The starting design is an 81-residue helical minibinder, set against a bacterial ligand-binding SRPBCC domain-containing protein. Every structure and binding outcome here comes from computation rather than experiment.

The target sequence, which may be one domain of the protein: MKRKTVIKTSFFPASKEIIFSHLKELKTLQYVAAPMATFSPLTGAENIVWQKNHDFVFRFKLFGFLPFGVHKIHVVEFDETTYEIYTNETNTHVKVWNHRIILKSTEGGRTQYTDQVEIYAGWKTPFVYLWAEYFYEHRQKRWITLLQHSTKQEV

The starting binder: EEEEEDFVGEEAFEEAEEDFEEVMVLLIKQYKKGKISAEMREFVKRLIKQLLAEEEEDDEPSLEDIQVVKQLKKELKKLLQ

Backbone model:
């Protein structure tokens, strides 16, 4: 079985508590994914609350315009006490998209943020992996912009 | 007031979702036309480089995977002419 794993790590200028509070909101996913990916709730619901053992379904577009099927996010873990965040995701074109977010506090109130993503799409796996390598790098840069904008230094 | 509007010709993509190969071809076609974001441009450049230099790897692709990649290369060469 030829699964490929993307691992991307950055140091975010915020505590893991602040990062987790942003993770609760669908708008965060939409902001950090843009413009490489667009997620539109299939049900039309705008206020999604991520819940363990719950499915969330989206229309998915590449680069904001190219339809790429329906994306389903099954939340396996979303625990504010342990900061464990893990989803089993699928897409019309991608059979396995298991996404784990790992938060580790570092000095100065910063956090080491890791996206660890398992991908399998049959013969499409190399193409999806290439896009995902770039996507999660982009996503983490968007996160840093988001956190810098909302977290000002006082000193 | 506000005017929005940027994007026209959305029907061109209604069939892309049914065939991944067609999605990739449409992506490359947009690259050739120059109507793409910086992020899309960079991804498409990497994709084309990988498709044209396929011999660099030694994964164990199936025969079906090899045939699909060859077909995509053939379509790409037609579009890039």
């Amino acid at each position: 079985m030829k699964r490929k794993t993307v691992i991307k790590t950055s140091f975010f200028p915020a505590s893991k508590e602040i990062i987790f509070s942003h993770l609760k909101e669908l708008k965060t996913l939409q902001y950090v994914a843009a413009p490489m990916a667009t997620f539109s709730p299939l049900t039309g619901a705008e206020n999604i609350v991520w819940q363990k053992n719950h499915d969330f379904v989206f229309r998915f577009k590449l680069f904001g315009f190219l339809p790429f099927g329906v994306h389903k996010i099954h939340v396996v873990e979303f625990d504010e006490t342990t900061y464990e965040i893990y989803t089993n995701e699928t897409n019309t074109h991608v059979k396995v998209w298991n996404h784990r977010i790992i938060l580790k506090s570092t000095e100065g109130g910063r956090t080491q943020y890791t996206d660890q993503v398992e991908i399998y799409a049959g013969w499409k796996t190399p193409f999806v992996y290439l896009w995902a390598e770039y996507f999660y790098e982009h996503r983490q840069k968007r996160w840093i912009t988001l956190l810098q904008h909302s977290t000002k230094q006082e000193v | 007031e506000e005017e929005e509007e940027d994007f026209v010709g959305e029907e061109a993509f209604e069939e892309a979702e049914e065939d991944f190969e067609e999605v990739m071809v449409l992506l490359i076609k947009q690259y050739k036309k120059g109507k793409i974001s910086a992020e899309m441009r960079e991804f498409v450049k990497r994709l084309i480089k990988q498709l044209l230099a396929e011999e660099e790897e030694d994964d164990e692709p199936s025969l079906e995977d090899i045939q699909v990649v060859k077909q995509l290369k053939k379509e790409l060469k037609k579009l890039l002419q």

The binder's second helix lays V23, L27 and Q30 along a greasy stretch of the target made of F63, F65, L66 and F68, while binder F20 sits among target F68, H93, W123, K124 and F127. The third helix brings F43, R46, L47 and L51 against a target helix bearing F127, L130, W131 and Y134. The binder's first helix rests on target F65 and P67, and its fourth on target W123. Every replacement below is made in the binder.

Is a candidate with F to V at position 7, F to M at position 20 and V to K at position 23 worse at binding than the starting design? Yes, it is predicted to be worse. The original side chains cover target F65, L66 and the aromatic cluster around F68. The candidate cannot be placed reliably, so its contacts are unknown, but losing rings and adding a charge plausibly suits this oily surface poorly.

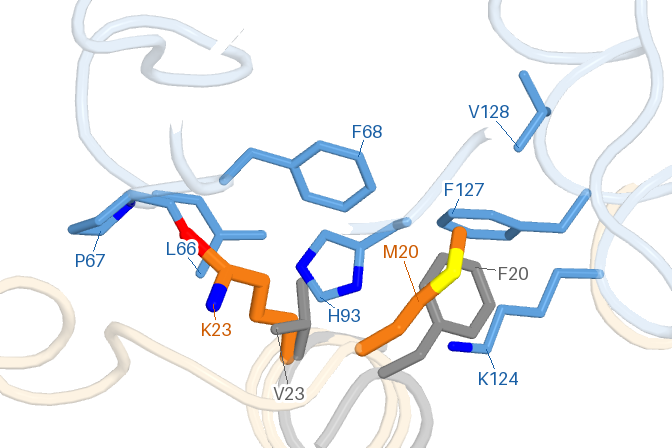
F to M at position 20 and V to K at position 23 are shown near target L66, F68 and F127, with old side chains gray, new ones orange and target residues blue. Only one of the repeated predictions is pictured each time, with dashes for its possible hydrogen bonds; only those that persist from model to model count as bonds in the text.

Does a candidate with F to M at position 20, Q to E at position 30 and E to P at position 39 bind less or more avidly? Less avidly, by prediction, and its placement is uncertain. Binder Q30 had rested on target F65, and E39 on target P35, M36 and H138. Proline might disturb the third helix, though the missing ring at position 20 is also a suspect.

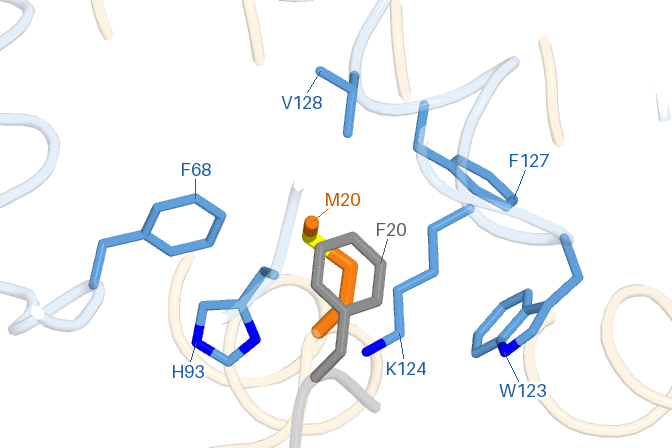
F to M at position 20 is shown among target F68, H93, W123 and F127.

M to I at position 24 and L to K at position 26: keep or toss? Keep; predicted binding improves, making this the running best. Neither old residue held a steady contact, nor does I24 here, but K26 meets target L66, presumably through the hydrocarbon part of lysine. Binder Q50 also reaches target F127 and binder D58 reaches target M1, while binder E39 leaves target P35. Neither replacement can claim the gain alone.

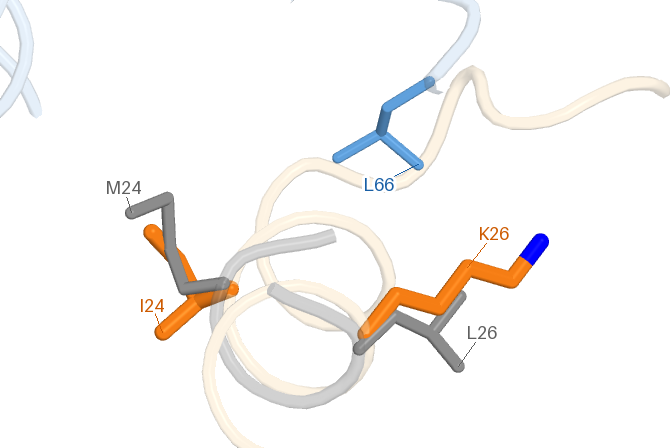
L to K at position 26 and M to I at position 24 appear with target L66.

Up, down or flat: binding after A to I at position 16, L to V at position 51 and V to I at position 69? Up, in the prediction, and all three carry forward. I16 grazes target R59 and P67, where alanine made no steady contact. Position 51 stays on target F127 and position 69 on target W123. A closer hydrophobic fit is possible, but the contacts change too little to settle it.

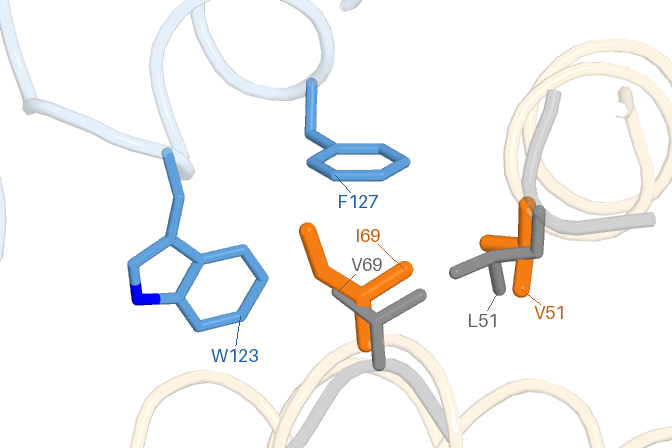
L to V at position 51 and V to I at position 69 appear with target W123 and F127.

Should we worry about E to D at position 17, D to N at position 19 and V to E at position 51? Yes, binding is predicted to worsen greatly. Position 17 loses a hydrogen bond to target T92, position 19 a faint touch on target H93, and position 51 its contact with target F127. A carboxylate is costly to bury against a nonpolar ring, which may be part of the trouble.

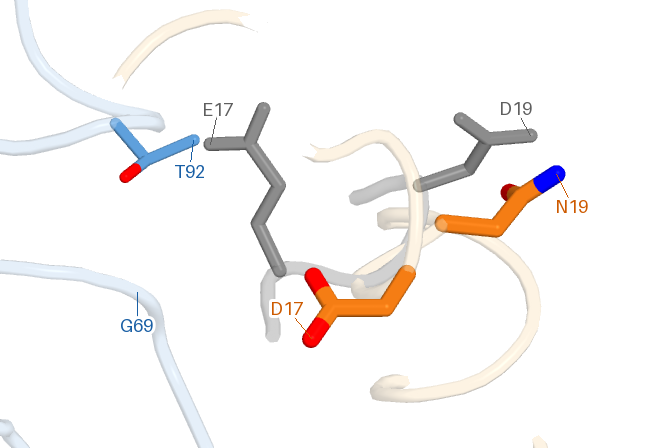
E to D at position 17 and D to N at position 19 appear with target G69 and T92.

Is a candidate with E to K at position 17, F to A at position 20 and I to E at position 69 worse than the running best? Yes, its predicted binding is far worse, with no dependable arrangement on the target. Alanine cannot fill the space F20 occupied, and glutamate puts a charge where I69 met target W123. Either could matter, as could replacing binder E17 beside target T92.

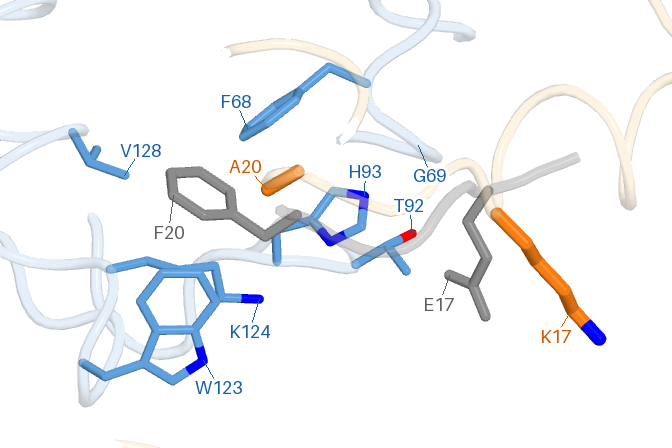
F to A at position 20 and E to K at position 17 appear with target F68, T92, H93 and W123.

With L to V at position 47, does the binder hold less or more avidly? Less avidly, as computed. Both side chains touch target F127, though binder E39 loses its packing against target H138. Valine is shorter and less comfortable in a helix, so it may keep the contact while fitting less well.

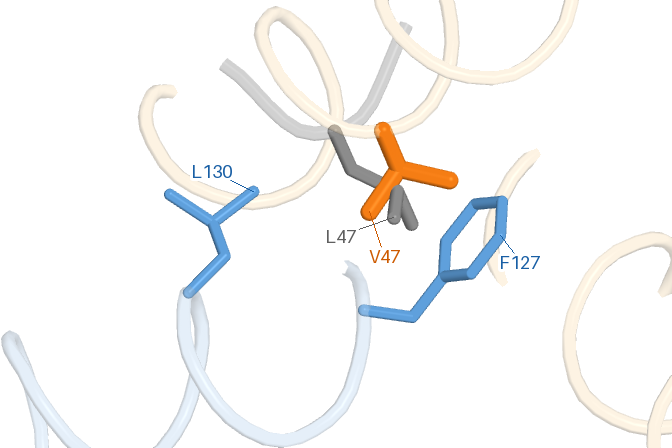
L to V at position 47 is shown beside target F127 and L130.

L to E at position 47, D to E at positions 58 and 65, and I to V at position 69: keep or toss? Toss; predicted binding falls sharply, and no trustworthy complex emerges. Previously, binder L47 met target F127, binder D58 brushed target K2, and binder D65 and I69 lay against target W123. The new charge at position 47 is the most drastic chemical change and the likeliest cause.

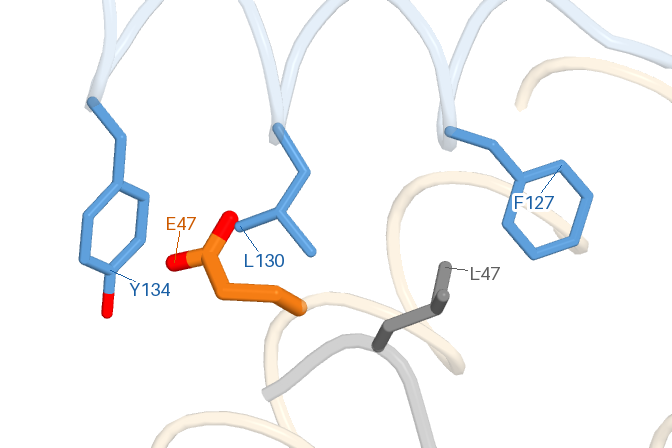
L to E at position 47 appears with target F127, L130 and Y134, with the candidate laid onto the earlier design's pose.

Does binding go up, go down or stay flat after E to V at position 17 and E to M at position 42? It is predicted to stay about flat, so the running best stands. M42 turns a glancing contact with target Y134 into a fuller one, but position 17 lets go of target T92 and binder E39 loses its hydrogen bond to target H138. These changes may cancel, or each may matter little.

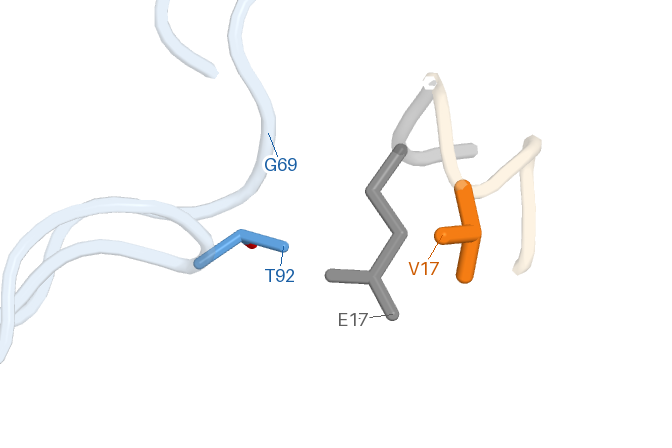
E to V at position 17 is shown with target G69 and T92.

Are E to L at position 3 and L to V at position 27 any cause for concern? Yes, expected binding is far weaker. Position 3 has no steady target contact either way. Binder L27 had leaned on target F63 and L66, whereas valine only skims L66, and binder E39 loses packing against target H138. Lost reach at position 27 is the natural inference.

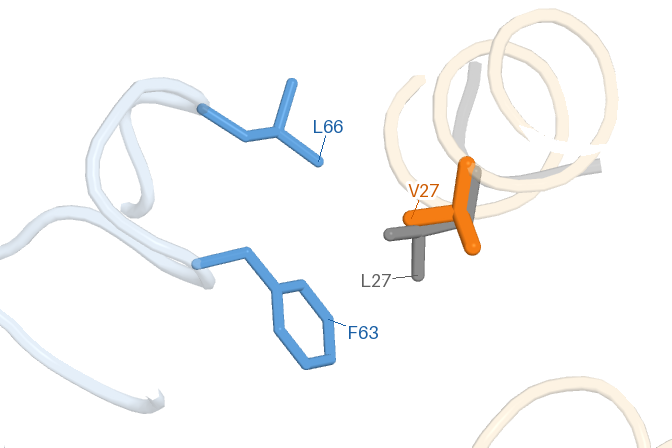
L to V at position 27 is shown beside target F63 and L66.

Is a candidate with E to Q at position 17, L to M at position 27 and F to Y at position 43 worse at binding? Yes, it is modelled as worse. M27 retains target F63 and L66, but Q17 leaves target T92. Y43 gains a hydrogen bond to the backbone of target F127 while losing target Y134, and contacts with target V128 and H138 lapse elsewhere. A new hydrogen bond, it seems, need not repay lost packing.

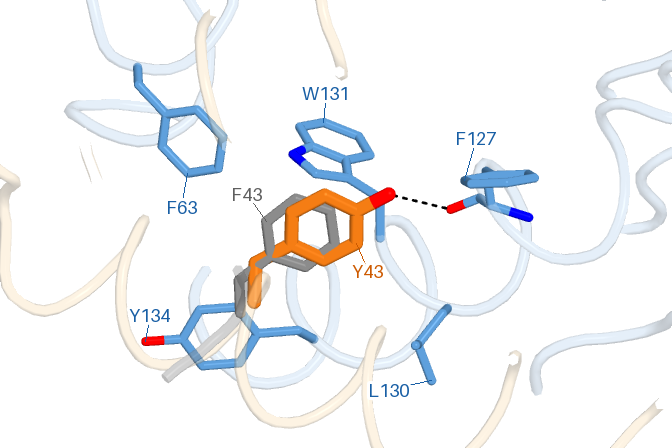
F to Y at position 43 is shown among target F63, F127, L130, W131 and Y134.

Is binding less or more avid with E to A at position 39, M to I at position 40, V to L at position 51 and E to D at position 57? Much less avid, by prediction, and the new contacts cannot be read reliably. Binder E39 had engaged target M36 and H138, M40 target F63 and F65, and V51 target F127, while E57 had no steady partner. Branched isoleucine may fit the rings less well than flexible methionine, but the cause is unresolved.

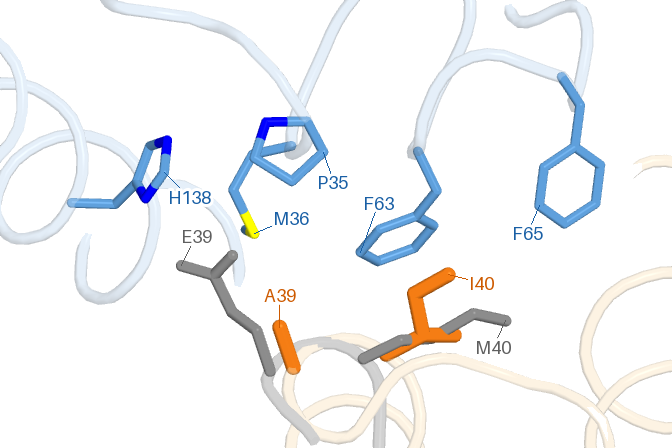
M to I at position 40 and E to A at position 39 appear with target M36, F63, F65 and H138.

P to Y at position 61: keep or toss? Keep; computed binding improves, giving a new running best. The loop proline had no steady contact, whereas tyrosine settles against target W123, and binder E54 now reaches target F127. This lone replacement earns the credit, probably through ring-to-ring packing and perhaps a freer loop.

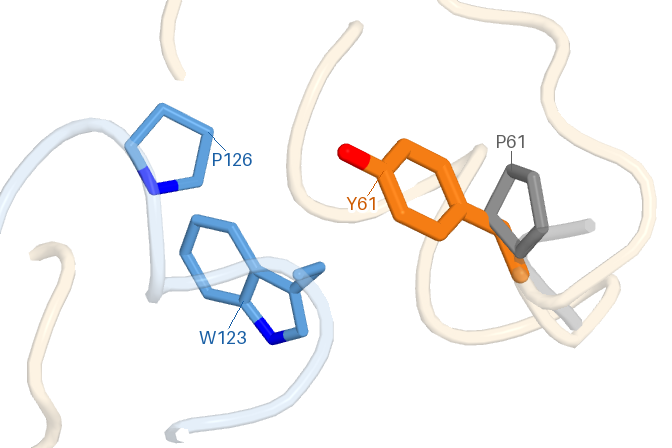
P to Y at position 61 is shown beside target W123 and P126.

Up, down or flat after F to G at position 20, M to E at position 40 and E to D at position 54? Far down in predicted binding, with no convincing placement. Glycine removes the ring from the target's aromatic cluster and tends to weaken helices. Glutamate brings charge to where M40 met target F63 and F65, and aspartate shortens a side chain that reached target F127. All could contribute.

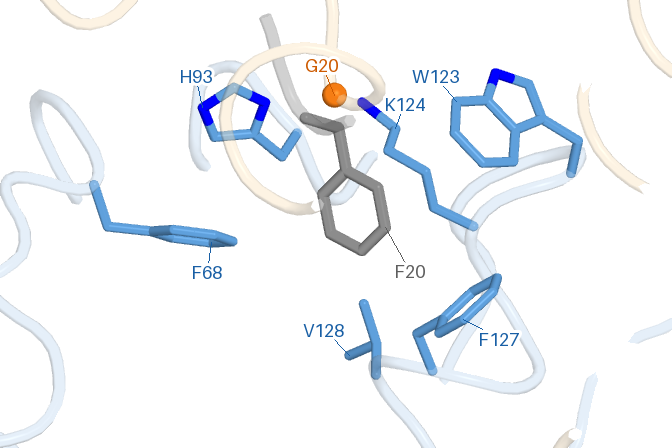
F to G at position 20 is shown among target F68, H93, W123 and F127.

Should E to D at position 17 and V to I at position 23 worry us? No, they seem to leave predicted binding about where it was, and the running best stays. I23 keeps valine's contacts with target L66 and F68 and adds target H93, while D17 loses target T92, possibly an even trade.

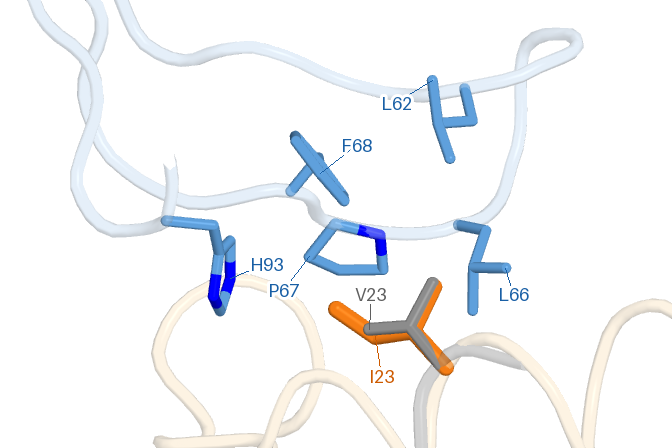
V to I at position 23 is shown with target L66, F68 and H93.

Is a candidate with E to Q at position 18, V to I at position 23 and Q to K at position 50 worse than the running best? No, its predicted binding is about equivalent, and it is not carried forward. I23 again adds target H93, and K50 spreads from target F127 onto P126 and L130, but position 18 gives up a backbone hydrogen bond to target H93. Wider contact does not guarantee a gain.

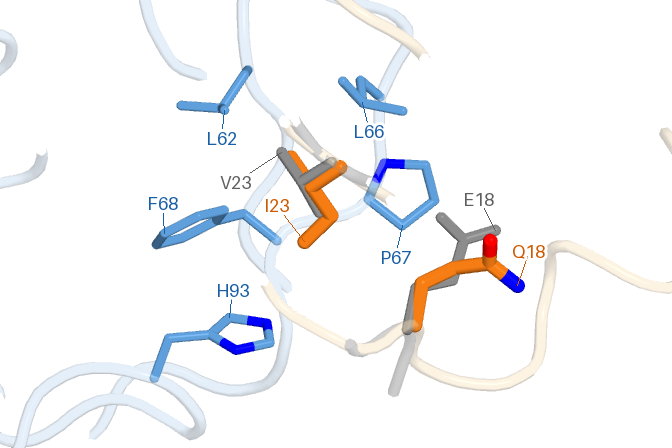
V to I at position 23 and E to Q at position 18 appear with target L66, F68 and H93.

Do E to D at position 17, V to I at position 23, E to V at position 54 and E to R at position 75 make binding less or more avid? More avid, as modelled, and this becomes the running best. The first two again trade target T92 for H93, which was neutral before, so the others probably make the difference. V54 offers target F127 a nonpolar partner in place of an acid. Position 75 has no steady target contact either way, though nearby binder L72 now meets target W123.

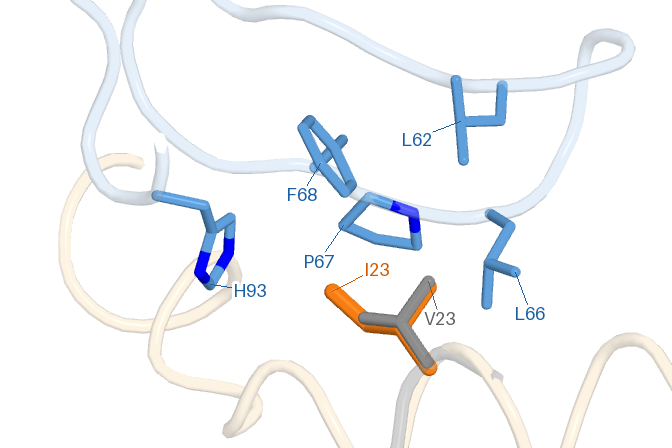
V to I at position 23 is shown near target L62, L66, F68 and H93.

E to I at position 39: keep or toss? Either; predicted binding is about the same, and glutamate stays. Isoleucine still lies against target M36 and H138 but cannot make the hydrogen bond to H138, suggesting that nonpolar contact can serve as well here.

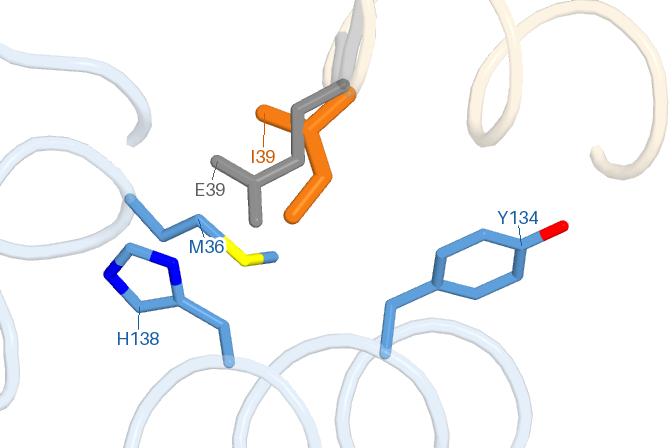
E to I at position 39 is shown with target M36, Y134 and H138.

Up, down or flat after R to I at position 46, V to F at position 54, D to L at position 65 and I to L at position 69? Down, by prediction. I46 keeps target L130 and Y134, and L65 extends from target W123 to M1, P126 and F127. L69 shifts from target W123 to F127, while binder positions 50, 51 and 54 all lose that ring. The new leucines may displace a better arrangement.

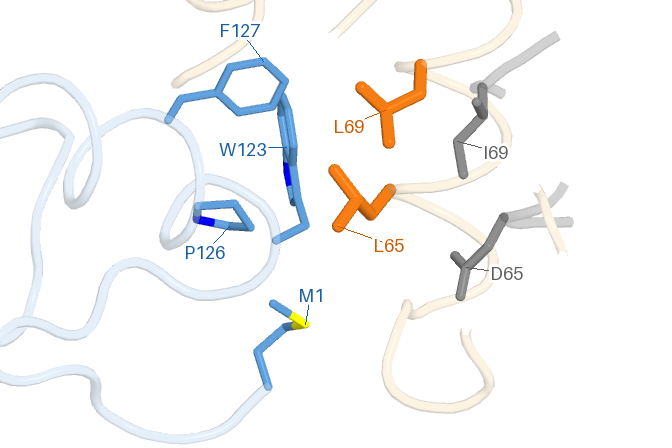
D to L at position 65 and I to L at position 69 appear with target M1, W123, P126 and F127, with the old binder laid onto the new pose.

The best design overall is the candidate that introduces D17, I23, V54 and R75 while carrying I16, I24, K26, V51, Y61 and I69 forward. It is predicted to bind far better than the start, and its interface is modelled with confidence.

Its sequence: EEEEEDFVGEEAFEEIDEDFEEIIVKLIKQYKKGKISAEMREFVKRLIKQVLAVEEEDDEYSLEDIQVIKQLKKRLKKLLQ

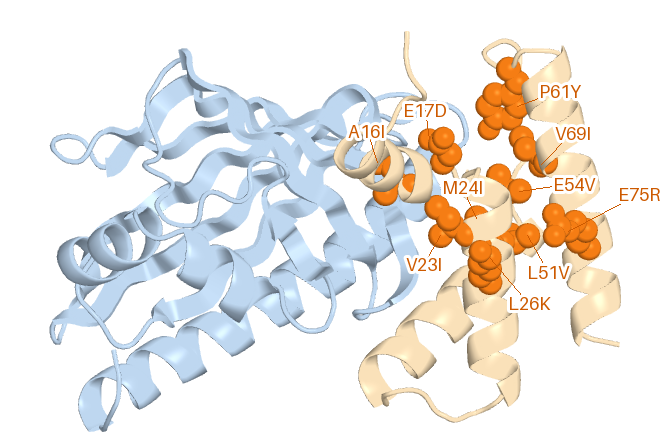
The whole final complex shows the target in pale blue and the binder in pale orange, with side chains that differ from the start as orange spheres.

The predictions favor well-fitted hydrophobic side chains over this target's exposed aromatic rings. At the center they favor phenylalanine at binder positions 20 and 43, although neither was replaced alone. Along the target stretch from F63 to F68, they favor valine or isoleucine at position 23, the reach of leucine at 27, and methionine at 40. Target F127 is best served by leucine at binder position 47 and, less certainly, valines at 51 and 54. Target W123 gains from tyrosine at binder position 61, supported by V68, I69 and L72.

The edges look more forgiving: binder position 17 can do without target T92, and position 39 accepts glutamate or isoleucine. The predictions argue against shrinking positions 20, 27 or 47. From candidates with several replacements, they also caution against acids at 40, 47, 51 or 69, lysine at 23, and added bulk or hydrogen bonds that come at the cost of existing packing.